The target was a SprT-like domain-containing protein from Gammaproteobacteria. Its site centred on a largely hydrophobic loop, flanked by strands and by a helix bearing several charged side chains.

Target sequence: MKALEPIDRTQRAQVVALTGKYIEQASRIFLRHFVMLPVFFDLSGRLAGMYKVHGRTRCIRYNPWLFARYYEENLAVTVPHEVSHYLTDTIHGRRGIRPHGKEWREIMALFGADDQVIADFDLSGIPGRSYQTEDYRCACRSHRLTHIRHNRIRRGWRYYCKSCNTELRR

The starting binder was a helical miniprotein of 80 residues: MVEEAYEHARELAAEAGVRPTRGELRELRRAAAEAVKTNWVLVKDSPELLREFLEHPRRLLNTQLRHAVNYIRDRQRRRR

Predicted structure:
Amino acid sequence: MKALEPIDRTQRAQVVALTGKYIEQASRIFLRHFVMLPVFFDLSGRLAGMYKVHGRTRCIRYNPWLFARYYEENLAVTVPHEVSHYLTDTIHGRRGIRPHGKEWREIMALFGADDQVIADFDLSGIPGRSYQTEDYRCACRSHRLTHIRHNRIRRGWRYYCKSCNTELRR
Amino acid sequence: MVEEAYEHARELAAEAGVRPTRGELRELRRAAAEAVKTNWVLVKDSPELLREFLEHPRRLLNTQLRHAVNYIRDRQRRRR
């Protein structure tokens, strides 16, 4: 049986480039500058993408395993979906704005993209099954580990708390 | 790292056939500085991303810098 592999470096570069093309298109349509955001492929679990605000800094995060399984679907839907969140936030702000409301849908329409809410993806074989976790503890706090990490510990792997650097134990 | 990012942006402008004005060069320098700052803030707590950023900054910054160049190019073309 073959483990699901995440999208590779070439595919990730293509996703980033497409993200940038939507932002460039928006700059031309609205005749104003929208800066390119940093893009990361560190999302796991059920979400294919996320527009994230971190203080004054913004980024877009993609799930490289869901992109591997549903590459064309995510290019067509997820990429404009997250860019539209960025544009909605930038143009309209957050006050009184629903995430998938009329403002967001209008931008999706400008992109010619399907404005339906993300379809449920088949998550079988995708890392980050968060519904089944095991409790572990270091010297300073409790941690919830996925079944993947739990099973690795049972096979002799060791994990350490990022904050206090002590070993995670049950 | 800002000077390296600015050099990269100027290379991207040359590749795109863009001849920035002095004001547009200042624009590119500001974009390079902002791209460096933004990536630093976002990667500093991830050992893997931080290593990639420090070792291969051009790779992480390329799309942001190219985007800034393309904006200048598009603006210049609208003014013709």

All structures and binding outcomes described here were computed, and none was measured in an assay. In the starting model, the binder's second and third helices lay against target P38 and F40, with the second also reaching target T57 and C59. Its fourth helix ran past target M36 toward E24 and R28. Each candidate was made by mutating the reference, the best binder up to that point, and was compared with it.

The first candidate carried T63→G, in the fourth helix, where the threonine had rested against target V16 and M36. Predicted affinity was much higher. The glycine only grazed those residues, while binder L60 gained a contact with target F40. Removing the side chain probably let the helix settle closer, outweighing glycine's usual cost to helix stability. This candidate became the reference.

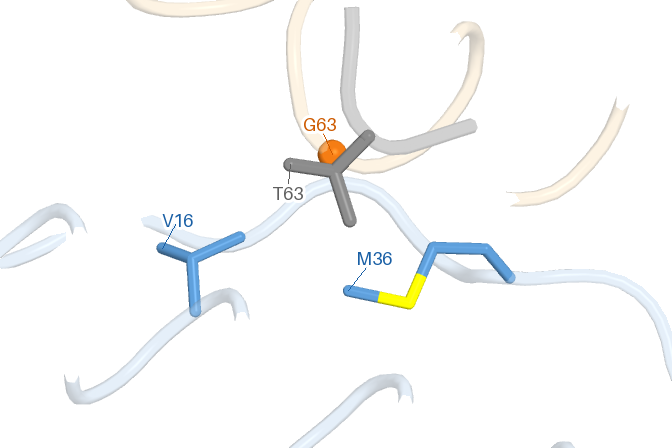
T63→G beside target V16 and M36, with the old side chain in gray, the new residue in orange and target residues in blue. Each close-up shows one of several predicted models, with close polar atoms joined by dashes; the description keeps to bonds found in a majority of the models.

Next came K37→R + R59→E. Binder K37, in the second helix, had no steady partner, and R59, in the fourth, lay against target R9. The pair was expected to help. E59 formed a salt bridge with target R9, which binder H56 now also touched, whereas R37 merely brushed target T57. Turning repulsion into attraction was the likeliest explanation, although neither mutation was tested alone. Both joined T63→G in the reference.

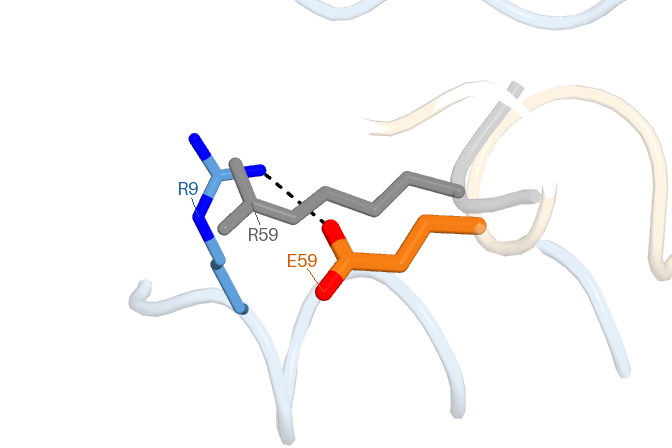
R59→E beside target R9.

E59→Q + H67→I altered that salt bridge and a fourth-helix histidine, which contacted target I23, E24, V35 and M36 and hydrogen-bonded to the backbone of target F34. Predicted affinity fell sharply. Q59 scarcely reached target R9, and I67 met target G20, E24 and M36 without the hydrogen bond. Either lost polar interaction could have been responsible.

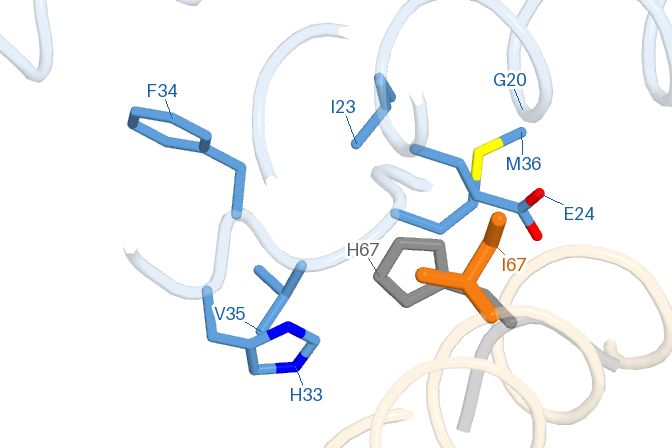
H67→I among target G20, I23, E24 and loop residues H33 to M36.

In the second helix, V43→F replaced a valine that sat against target F40. This mutation was expected to hurt considerably. The phenylalanine still touched target F40, and binder T38 gained a contact with target P38, so the contacts did not explain the result. The ring may have been too bulky to fit comfortably.

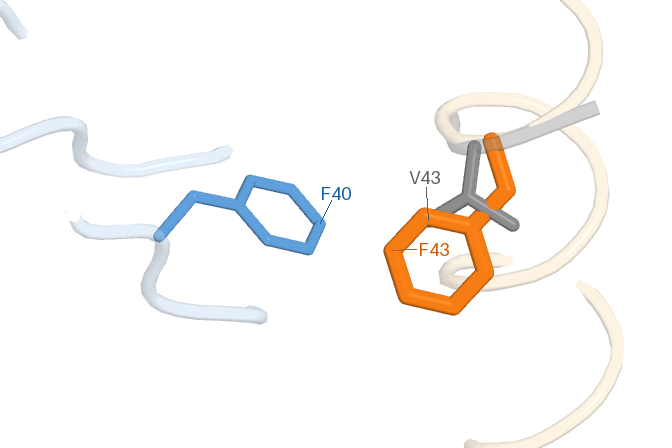
V43→F beside target F40.

V43→E + N70→D changed the same valine along with a fourth-helix asparagine that hydrogen-bonded to target E24. Predicted affinity was far lower, and the binder could not be placed reliably on the target. Plausibly, one carboxylate was ill suited to hydrophobic target F40 and the other was repelled by target E24.

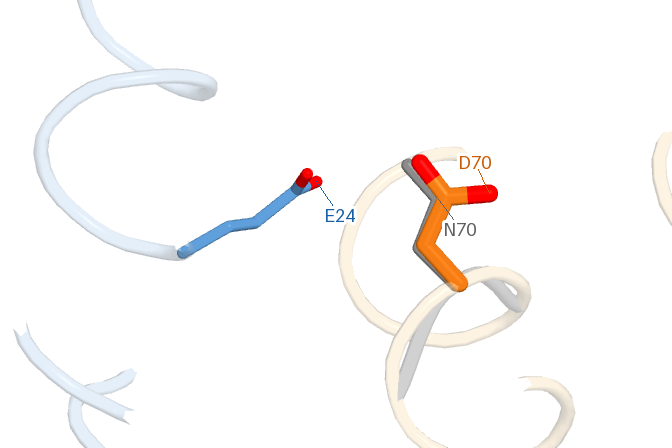
N70→D near target E24, with the candidate superimposed on the reference pose.

The following candidate, N70→K + Y71→D, replaced that asparagine and the neighbouring tyrosine, which leaned on target H33. The result was a large drop in predicted affinity. K70 touched target E24 but also came near the positive charge of target R28. D71 hardly reached target H33, and binder H67 lost its contact with target V35. Repulsion and lost aromatic packing may both have contributed.

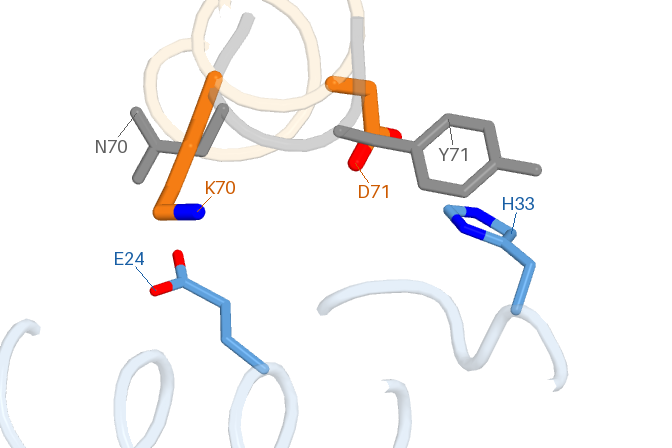
N70→K + Y71→D beside target E24 and H33.

In R37→A + L60→P, the arginine had only skimmed target T57, while the fourth-helix leucine had packed against target F40. Together these mutations were expected to hurt badly, and no dependable bound arrangement emerged. Proline lacks the backbone amide hydrogen that a helix needs, so distortion of the fourth helix was the more likely cause.

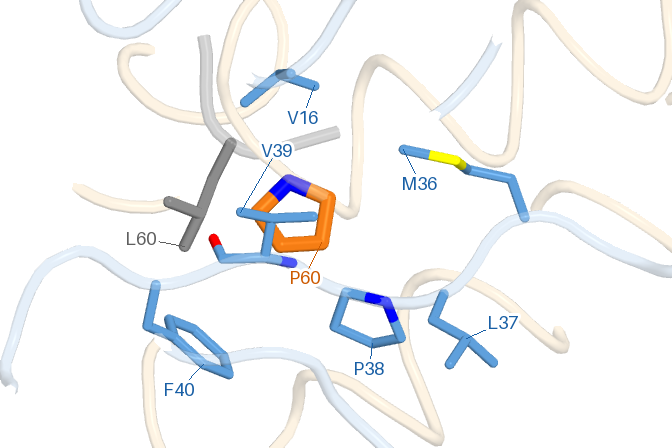
L60→P overlaid on the reference pose, with target V16 and M36 to F40.

N39→E changed a second-helix asparagine that lay on target P38. Predicted affinity was much lower. The glutamate contacted target F40 instead, and binder L60 lost its hold on that ring. A longer, charged side chain seemed to intrude on the hydrophobic cluster.

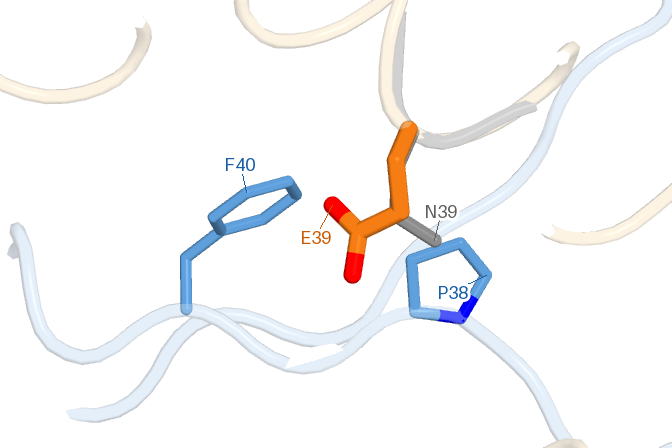
N39→E beside target P38 and F40.

E52→R + H67→Y combined a charge reversal in the third helix, where the glutamate formed a salt bridge with target R9, with a larger ring in place of the histidine bonded to target F34. This candidate had far lower predicted affinity, and its position on the target was uncertain. Placing arginine near target R9 was plausibly unfavourable, but the comparison could not separate the two mutations.

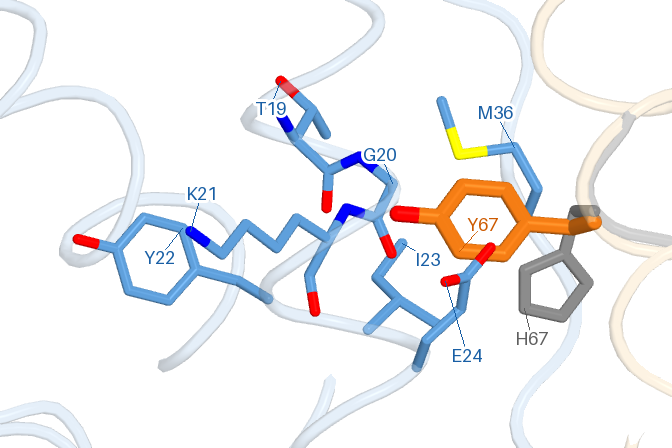
H67→Y superimposed on the reference pose, with target T19 to E24 and M36.

The same histidine mutation appeared in L42→I + H67→Y. Binder L42, in the second helix, had contacted target P38, F40, T57 and C59. Predicted affinity was essentially unchanged, and the reference was retained. I42 exchanged target P38 for H54, while binder T38 picked up target P38. Y67 kept the histidine's contacts, including the backbone hydrogen bond, and added target G20. Both replacements apparently preserved the original roles, suggesting that tyrosine alone did not explain the preceding loss.

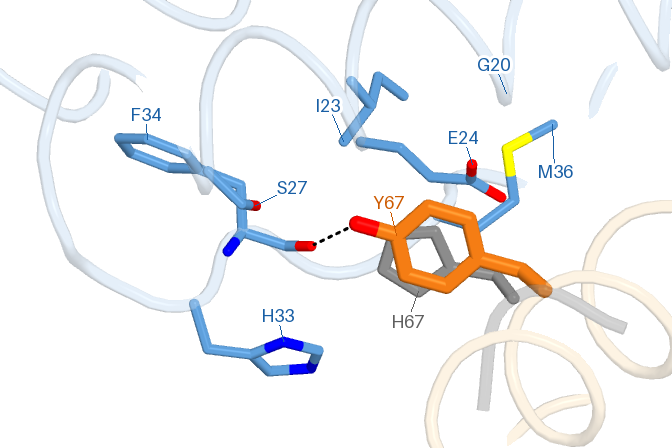
H67→Y among target G20, I23, E24, S27, H33, F34 and M36.

G63→V + N70→D put a side chain back where glycine barely met target V16 and M36, and replaced the asparagine bonded to target E24. The combination was expected to hurt greatly. V63 packed against both hydrophobic residues, but binder L60 lost target F40, echoing the arrangement with threonine. D70 brought a negative charge close to target E24. The branched side chain probably held the helix away, with repulsion a second possible cost.

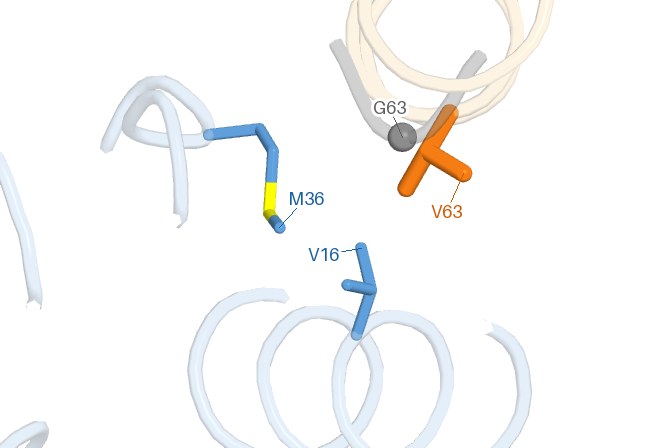
G63→V beside target V16 and M36.

L54→R affected a third-helix leucine with no persistent target contact. It made little difference to predicted affinity and was not kept. The arginine found no steady partner either, as would be expected of a position outside the interface.

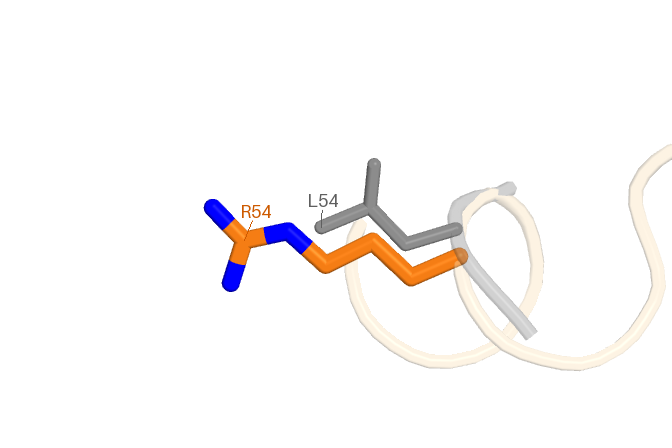
L54→R, with no target residue near enough to be drawn.

H56→W + H67→N exchanged two histidines, one in a binder loop against target R9 and the other bonded to the backbone of target F34. Predicted affinity stayed about level, and the reference stood. W56 still lay against target R9. N67 hydrogen-bonded to target H33 and to the backbone of target F34 and M36, which may have compensated for its lost contacts with the target helix.

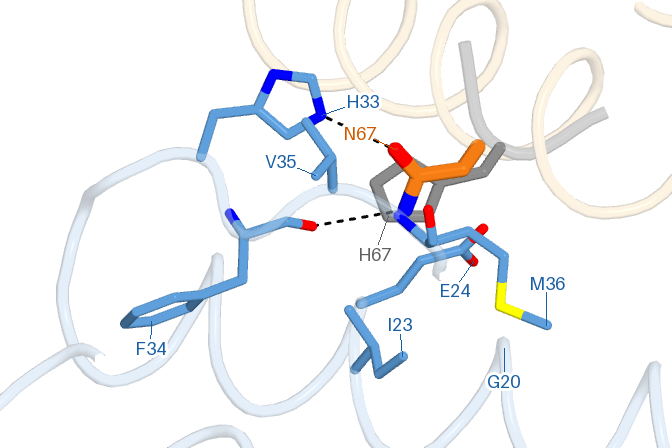
H67→N among target G20, I23, E24 and H33 to M36.

E52→R was then made alone, replacing the glutamate paired with target R9. Predicted affinity was lower. R52 sat near the like charge of target R12, and binder H56 lost contact with target R9. A new salt bridge between binder E59 and target R12 evidently did not make up the difference, suggesting that this basic patch preferred an acid at binder position 52.

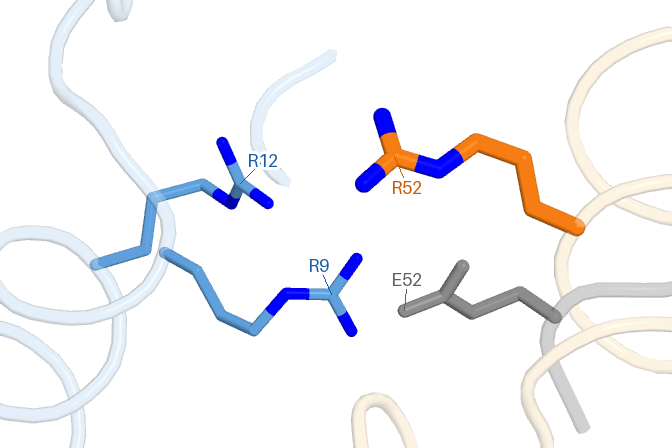
E52→R beside target R9 and R12.

E52→N + L60→M neutralised the same partner of target R9 and changed the leucine on target F40. A steep fall in predicted affinity followed. N52 made only glancing contact with target R9, while M60 remained on target F40. The missing salt bridge probably mattered, but because the loss exceeded that from charge reversal alone, the more flexible methionine may also have hurt.

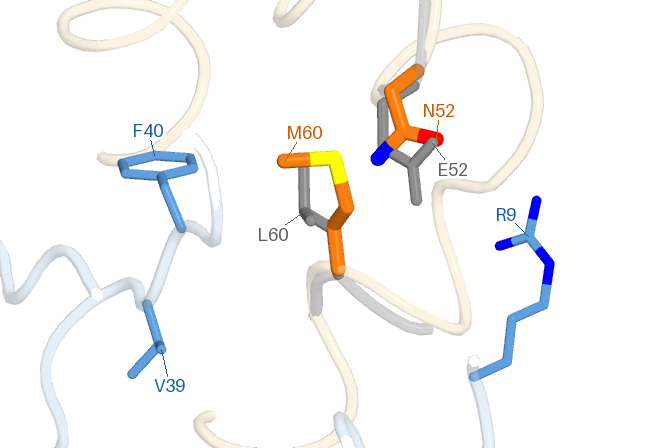
E52→N + L60→M with target R9, V39 and F40.

V43→R + N70→Y placed larger residues where valine touched target F40 and asparagine bonded to target E24. The pair was expected to hurt. R43 still contacted target F40, but Y70 scarcely met target E24, and binder N39, L49 and L60 lost their contacts with target P38, D42 and F40, respectively. Disturbed packing and the lost hydrogen bond were both plausible causes.

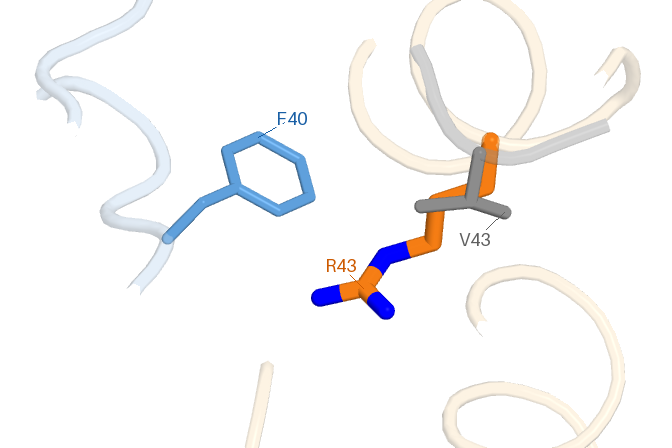
V43→R beside target F40.

The best design overall was therefore T63→G + K37→R + R59→E, with a confidently modelled interface and much higher predicted affinity than the start.

Its sequence was: MVEEAYEHARELAAEAGVRPTRGELRELRRAAAEAVRTNWVLVKDSPELLREFLEHPRELLNGQLRHAVNYIRDRQRRRR

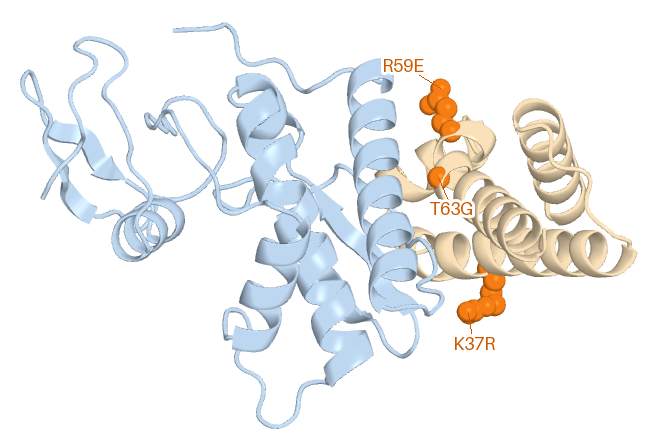
The whole final complex, with the target in pale blue, the binder in pale orange and side chains that differ from the start as orange spheres.

For this target, the predictions favored a binder that gathered L42, V43, L49 and L60 around target F40, with the neutral N39 and Q64 against target P38. Glycine was preferred at binder position 63, apparently because it let L60 join that cluster. Acids at binder positions 52 and 59 complemented target R9. Further along the fourth helix, N70 hydrogen-bonded to target E24, Y71 covered target H33 and D74 paired with target R28. Binder position 67 appeared to need a hydrogen bond to the target loop's backbone, which histidine supplied, as did tyrosine and asparagine in double mutants.

The predictions argued against bulky or charged residues at binder position 43, glutamate at 39, branched side chains at 63 and positive charge facing target R9. On the less direct evidence of paired mutations, they also discouraged proline at 60, a purely aliphatic residue at 67, and a charged or bulky residue at 70, close to the oppositely charged target E24 and R28.